Side-chain substitutions in a minibinder against an actinomycete ATP-binding protein

The target, an ATP-binding protein from Actinomycetes or one domain of it: MSTETTFEVAATPDSLDEVQDRFAAWWDGLGIDDVRLRFALETALAEVAANIVEHTVRADRGTGRRYSVRLEATDRALTAVLTDNGMPVDIDLSAVTMADVEQESGRGLALAIAALDRLEHRHEPGHNVWTLACDR

The starting binder, 90 residues long: MEDLLRRMNPEQQRIFLSLFRDYMRELDRIIREMRKGPITRRQMRELRRNVRGFSFQVLYELRELPKAVIRDVMYYGFYQAAYRLKALNQ

Here is the predicted structure of the unmutated complex.
């Protein structure tokens, strides 16, 4: 049995609270008593969502951009997939370093990378896909 | 806490304890305010921001530690917040 939820939010700062609330509700419904897994996925989700909002606001002047979040728990892993309709973002995750922590830009991705077992970003025509995963 | 300290040299221990002391002081302040009434979204943001701030300080100040140790230290900070928040709901 897979426990899955999917939702879509506006790519605005106000939506970050909604993402956090939806994550908490999903997590509570799982009945999983592993605070370390919650820490990892919740932290990374918040940082990637904030990254999407930041790039959308920076690139977009007045369109109602949105992104979707799919949360899934299986026996093997907890996964979050975020898909946006934003402009292409050329992000080299292998180049994100601890040195970037001194600058406000990039700090969130470094935190997400440190918390997760896997963080992937793929740009495809018309959207970016972020995959966050923690092994059980 | 002893398990984390054993994985650090004396300078790293000093840095960790200083960061952790400051983090816990602010955490306790936030929790005391939450105890006064219904927990608001603003208070939850403040709690999460404090945890996030501690995690960033660990990543920056303790960057020479192995990734696994850094993650365990960040988790320890998160655990302190989660534990206290759970106690409020009891």
């Amino acid at each position: 049995m897979s426990t899955e939820t999917t939702f879509e939010v506006a790519a605005t700062p106000d939506s970050l609270d909604e993402v956090q609330d939806r994550f908490a509700a999903w997590w509570d419904g799982l009945g999983i008593d592993d605070v370390r897994l919650r820490f990892a996925l919740e932290t990374a989700l918040a940082e990637v969502a904030a990254n999407i909002v930041e790039h959308t606001v920076r690139a977009d002047r007045g369109t109602g951009r949105r992104y979707s979040v799919r949360l899934e728990a299986t026996d093997r892993a907890l996964t979050a997939v975020l898909t946006d309709n934003g402009m292409p973002v050329d992000i080299d995750l292998s180049a994100v370093t601890m040195a970037d922590v001194e600058q406000e830009s990039g700090r969130g991705l470094a935190l997400a990378i440190a918390a997760l077992d896997r963080l992937e970003h793929r740009h495809e025509p018309g959207h970016n896909v972020w995959t966050l995963a923690c092994d059980r | 806490m002893e398990d984390l300290l054993r994985r650090m040299n004396p300078e790293q221990q000093r840095i960790f304890l200083s960061l952790f002391r400051d983090y816990m002081r602010e955490l306790d302040r936030i929790i005391r305010e939450m105890r006064k009434g219904p927990i608001t979204r603003r208070q939850m943001r403040e709690l999460r921001r404090n945890v996030r701030g501690f995690s960033f300080q660990v990543l920056y100040e303790l960057r020479e530690l192995p990734k696994a140790v850094i993650r365990d230290v960040m988790y320890y900070g998160f655990y302190q917040a989660a534990y206290r928040l759970k106690a409020l709901n009891q």

The site is mostly helical. Binder helix 3 runs from the target's acidic D17, D21 and E47 to its nonpolar M98 and L111, while helix 4 lies against target V35, F39 and A114. All structures and outcomes here are computed from models of the complex, not measured. Each round alters the current lead, initially the starting binder.

1. Binder F78, in helix 4, rests against target V35 and F39. Should F78Y be considered a downgrade? No, it is a predicted upgrade and becomes the current lead. Tyrosine keeps both contacts and adds a hydrogen bond to target E42, probably the source of the gain. Binder R71 also picks up hydrogen bonds to the target backbone at A114 and L116.

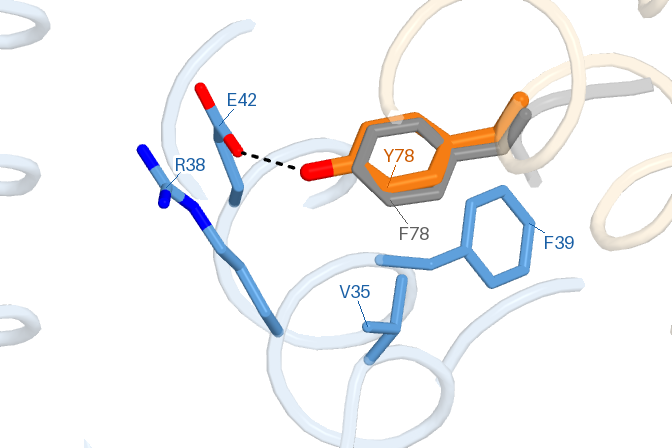
F78Y with target V35, R38, F39 and E42, showing the old side chain in gray, the new in orange and target residues in blue. Throughout, dashed lines are the polar contacts of just the one model drawn; the text follows the consensus of the predictions, so the two can differ.

2. Binder Y75, in helix 4, touches target V35, R36 and F39. Would we regret ordering Y75V? No, predicted binding improves, and the current lead now carries F78Y/Y75V. Valine touches the same residues, and binder Y79 gains contact with V35, although binder D72 loses a salt bridge to R36. The smaller side chain may let the helix settle more snugly.

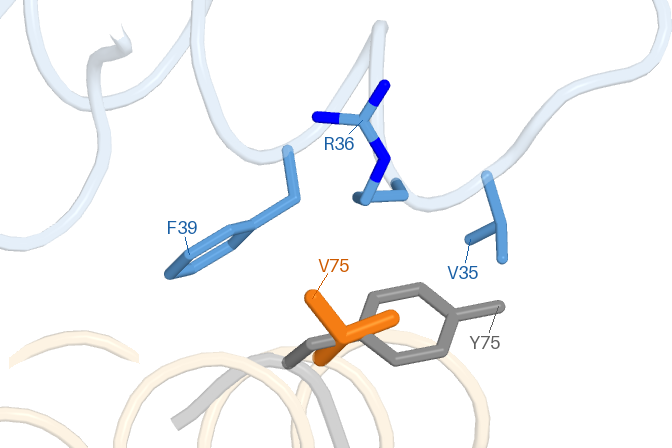
Y75V with target V35, R36 and F39.

3. Binder Y78 now lies against target V35, R38 and F39 and hydrogen-bonds to R38 and E42. Gain, loss or no change from Y78N? A large predicted loss. Asparagine retains only the F39 contact. Though polar, it is probably too short to reach the hydrogen-bond partners or replace the ring's packing.

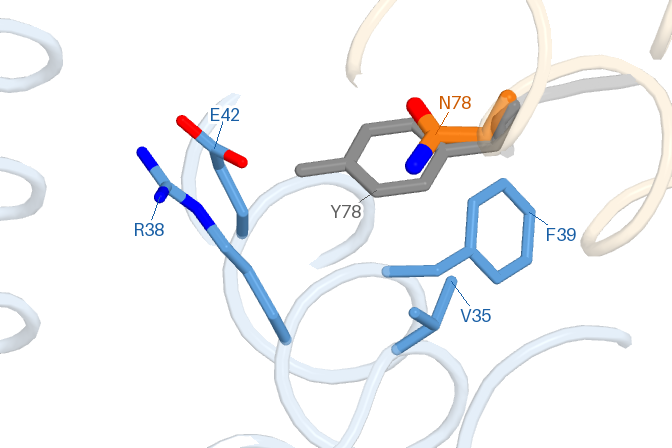
Y78N with target V35, R38, F39 and E42.

4. Binder R48, in helix 3, forms a salt bridge with target D17 and touches Q20. How does R48H affect the favorability of binding? It drops sharply in the model. Histidine only grazes target Q20 and E42, while binder R45 and L59 lose packing against D17 and L111, respectively. A short, mostly neutral side chain seems unable to replace arginine's reach and charge.

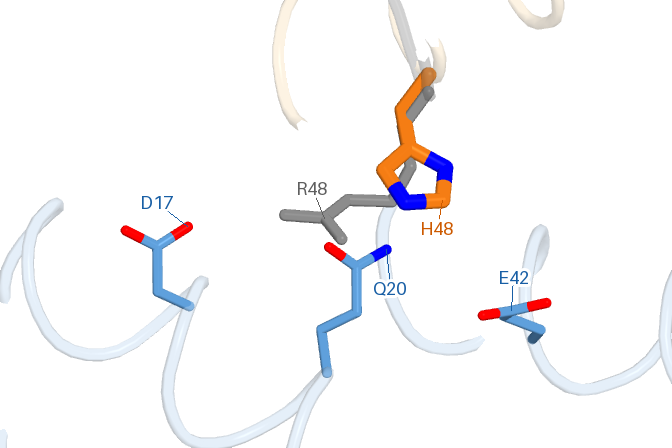
R48H with target D17, Q20 and E42.

5. Y78I puts a branched hydrocarbon in place of the binder ring that meets target V35, R38, F39 and E42. Might this variant bind more poorly? Yes, much poorer binding is expected. Isoleucine touches target F39 and A115, the binder shifts, and its R48 gives up the D17 salt bridge for other contacts. Nonpolar bulk alone apparently cannot stand in for tyrosine.

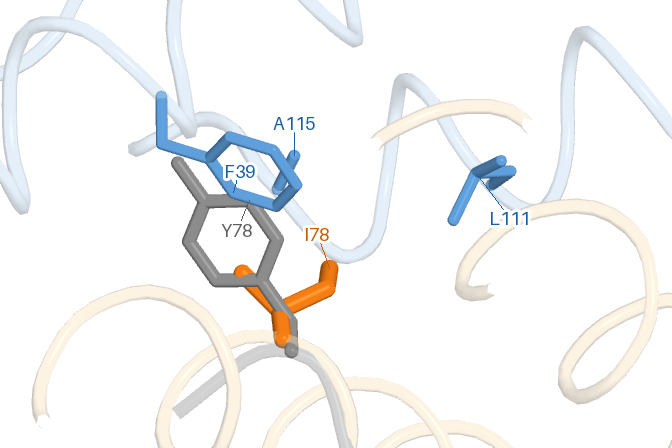
Y78I with target F39, L111 and A115, the old binder overlaid on the new pose.

6. Binder L19, in helix 2, makes no consistent contact with the target. Is L19I a step down from the current lead? No, it is predicted to be a lateral move and is not kept. Isoleucine also stays clear of the target, which likely explains the indifference.

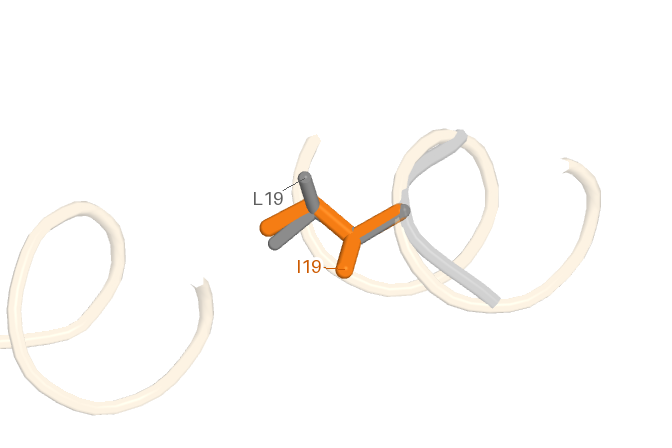
L19I, with no target residue near enough to draw.

7. Binder Y60, in helix 3, has no stable target contact in the current lead. Would Y60W be a regrettable order? Not really; predicted binding is about the same, and the lead stands. Tryptophan reaches target M98, V101 and E102, but binder L59 loses contact with L111, so the changes may offset each other.

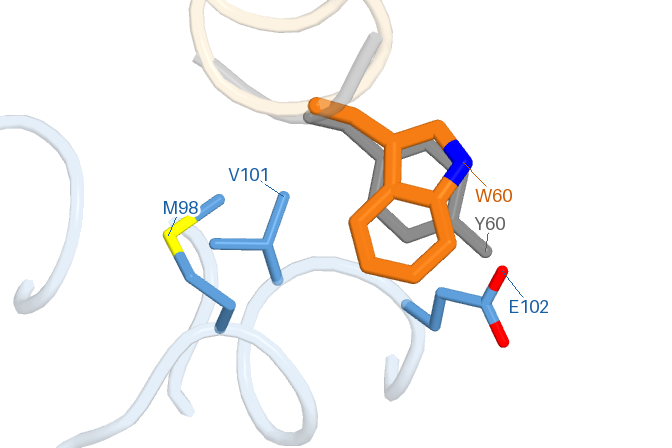
Y60W with target M98, V101 and E102.

8. Binder R52, in helix 3, forms a salt bridge with target E47 while sitting near the like-charged target R107. Does R52F bring a gain, a loss or no change? A computed loss. Phenylalanine touches target T43 and A46 instead, and binder L59 comes off L111. The salt bridge seems worth more than the new packing and any relief from repulsion.

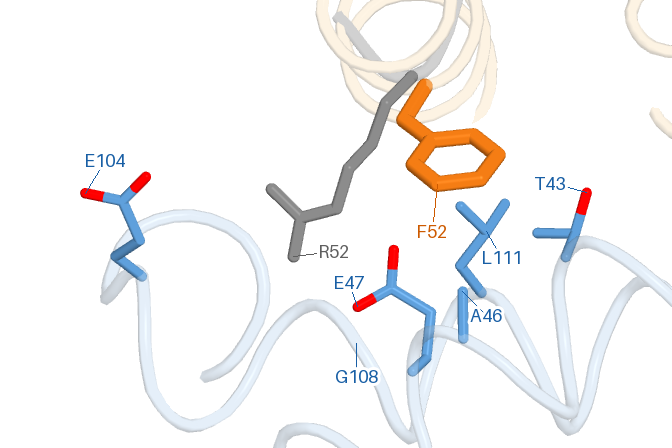
R52F with target T43, A46, E47, E104, G108 and L111.

9. Binder L59, in helix 3, nestles among target M98, A110, L111 and A114. What does L59W do to the favorability of binding? It is essentially unaffected in the model, so leucine stays. Tryptophan keeps M98 and A110 and trades the others for target V101. Elsewhere, packing rearranges and binder R71 loses its salt bridge to target D117. Gains and losses plausibly balance.

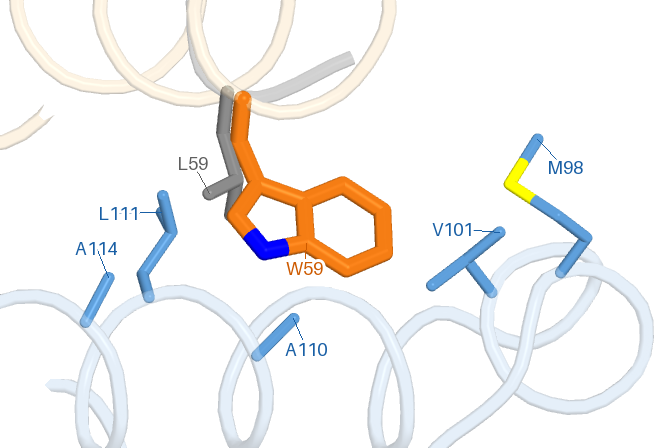
L59W with target M98, V101, A110, L111 and A114.

10. Binder M74, in helix 4, contacts target F39, L111 and A114. Should we expect M74L to bind more weakly? No, predicted binding is similar, and the lead is unchanged. Leucine touches only F39, suggesting that the other contacts add little from this position.

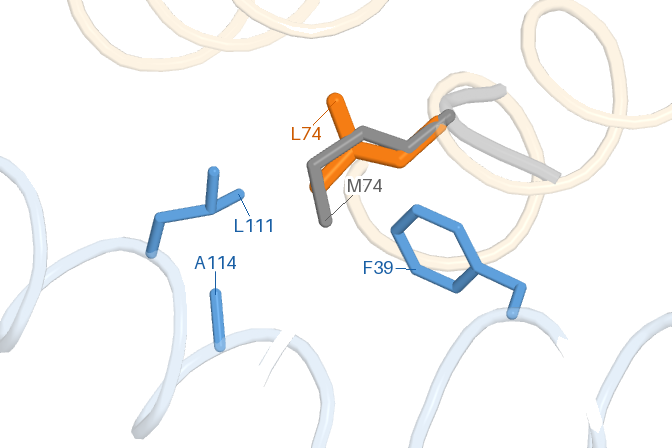
M74L with target F39, L111 and A114.

11. Y60F removes the hydroxyl from binder Y60, which lacks a regular target partner. Does it count as a downgrade? No, it is computed to be a sideways step and is set aside. Phenylalanine lies against target E102, but a nonpolar ring probably gains little from an acidic neighbor.

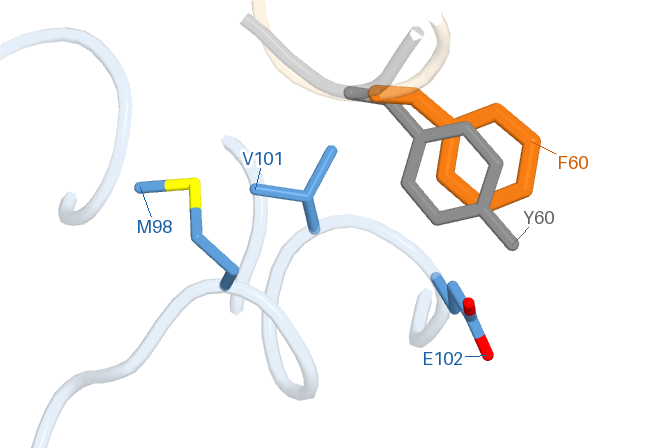
Y60F with target M98, V101 and E102.

12. Binder S55, in helix 3, touches target L111. Would we be sorry to have ordered S55F? Not especially; modelled binding holds level, and serine stays. Phenylalanine adds target F39 and T43, binder Y60 hydrogen-bonds to target E102, and binder F56 exchanges target G108 for V101. The contacts do not explain why the extra packing brings no benefit.

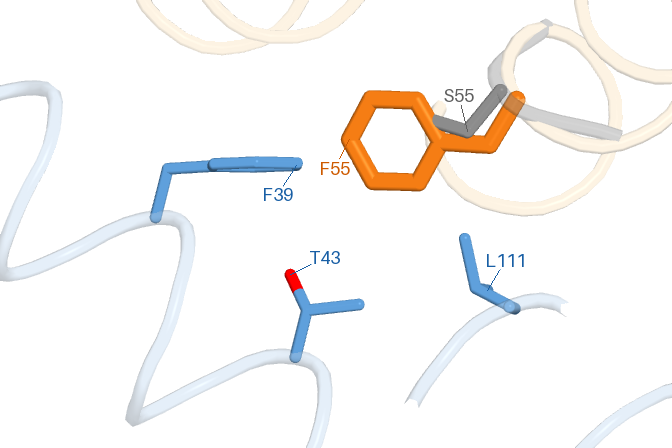
S55F with target F39, T43 and L111.

13. Y60I replaces the binder's unengaged Y60 ring with a branched side chain. Gain, loss or neither? Neither, by prediction, so tyrosine remains. Isoleucine touches target V101, while binder F56 loses target G108. Together with the aromatic variants, this suggests a tolerant position at the rim of the interface.

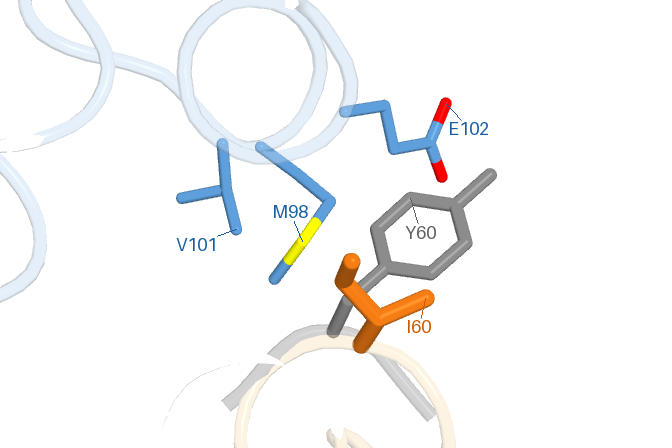
Y60I with target M98, V101 and E102.

14. Binder R71, in helix 4, forms a salt bridge with target D117 close to the positive target R36. How does the favorability of binding respond to R71Y? It is predicted to fall steeply. Tyrosine lies against target R36 and F39 and hydrogen-bonds to the R36 backbone. The binder shifts, losing contacts that include the hydrogen bond from its Y78 to target R38. A rigid, neutral ring here may pull the interface out of register.

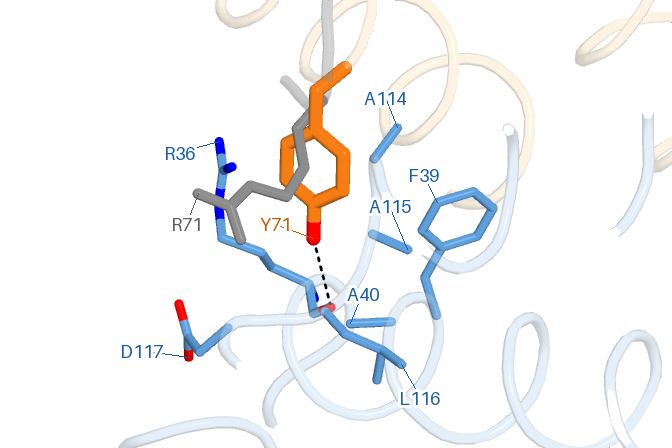
R71Y with target R36, F39, A40 and A114 through D117.

15. R71K shortens the binder side chain paired with target D117 but keeps its charge. Might binding suffer? No, it is expected to be similar, and the lead keeps arginine. Lysine touches target A115 and hydrogen-bonds to its backbone. The salt bridges to D117 and from binder R48 to D17 go, while binder D72 gains one with target R36. A flexible, positive side chain may matter more than the particular pairing.

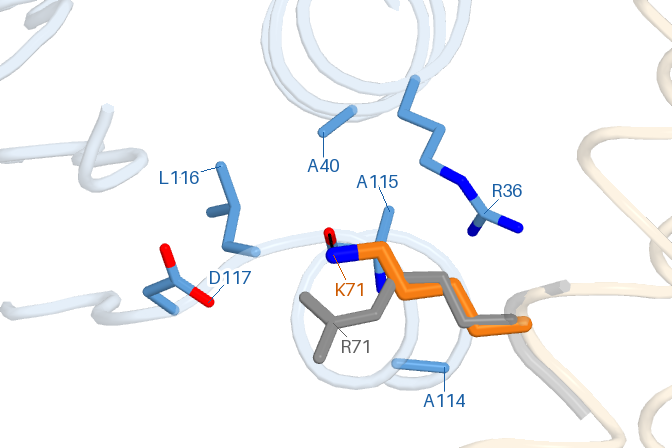
R71K with target R36, A40 and A114 through D117.

16. Y78Q places an amide where the binder's tyrosine engages target V35, R38, F39 and E42. Is this a downgrade from the current lead? Yes, a large one in the prediction. Glutamine keeps only F39, and binder R48 loses its D17 salt bridge. Like asparagine and isoleucine, it lacks the ring that appears to cover V35 and position a hydroxyl for bonding.

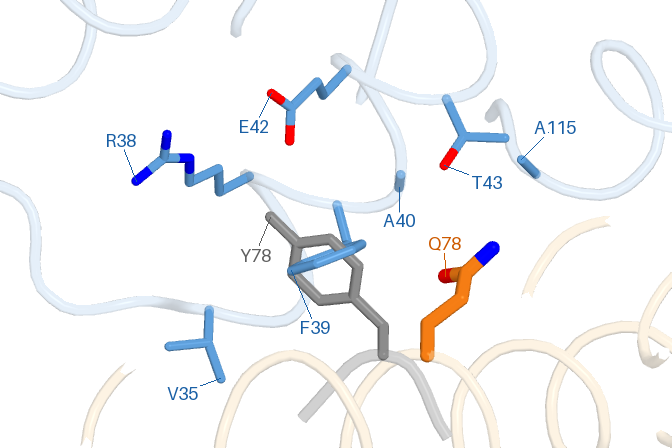
Y78Q with nearby target residues, including V35, R38, F39 and E42.

17. Binder F56, in helix 3, lies across target R107, G108 and L111. Is F56W an order we would regret? Not really; expected binding is much the same, and phenylalanine stays. Tryptophan keeps R107 and L111, while binder R52 gains contact with L111 and binder S55 and M74 lose it. The larger ring seems merely to redistribute packing.

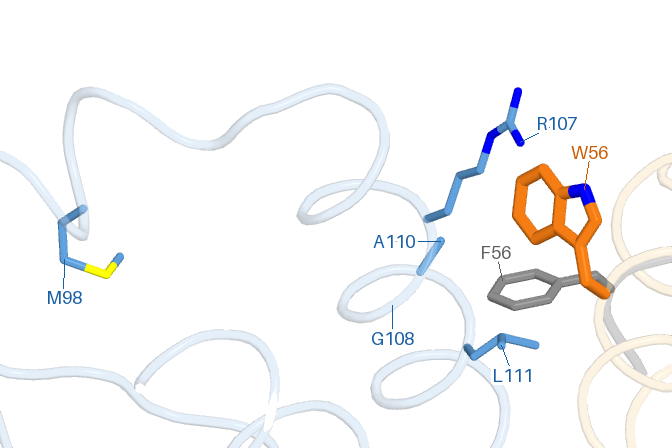
F56W with target M98, R107, G108, A110 and L111.

18. Binder K67, in helix 4, has no lasting target contact in the current lead. Should K67R be rated a downgrade? No, it is a lateral move in the model and is not adopted. Arginine hydrogen-bonds to the target backbone at I113 and L116, but binder R48 loses its D17 salt bridge, perhaps cancelling the benefit.

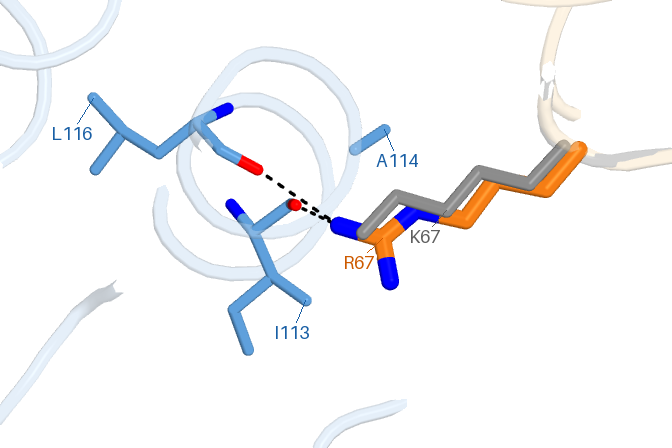
K67R with target I113, A114 and L116.

The best design overall is F78Y/Y75V, which has a confidently modelled interface and ranks far above the start in predicted binding: MEDLLRRMNPEQQRIFLSLFRDYMRELDRIIREMRKGPITRRQMRELRRNVRGFSFQVLYELRELPKAVIRDVMVYGYYQAAYRLKALNQ

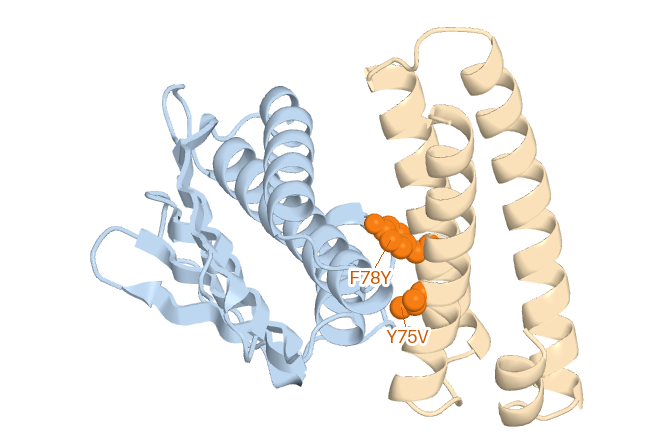
The final complex, with the target in pale blue, the binder in pale orange and the F78Y/Y75V side chains as orange spheres.

On binder helix 4, the predictions favor tyrosine at 78, with its ring against target V35 and F39 and hydrogen bonds to R38 and E42. They prefer compact valine to tyrosine at 75, and a flexible, positive arginine or lysine at 71. On helix 3 they favor arginines at 48 and 52, facing target D17 and E47. Binder R41 and R45 also pair with target acids, though neither is varied here.

Binder positions 55, 56, 59 and 74 cover the surface around target L111, and each accepts the nonpolar alternative tried without a predicted gain. Positions 19, 60 and 67 are similarly tolerant, so added contacts alone do not signal a better design. The predictions advise against replacing the ring at 78 with an amide or a branched hydrocarbon, and against trading the positive charge at 48, 52 or 71 for an aromatic ring.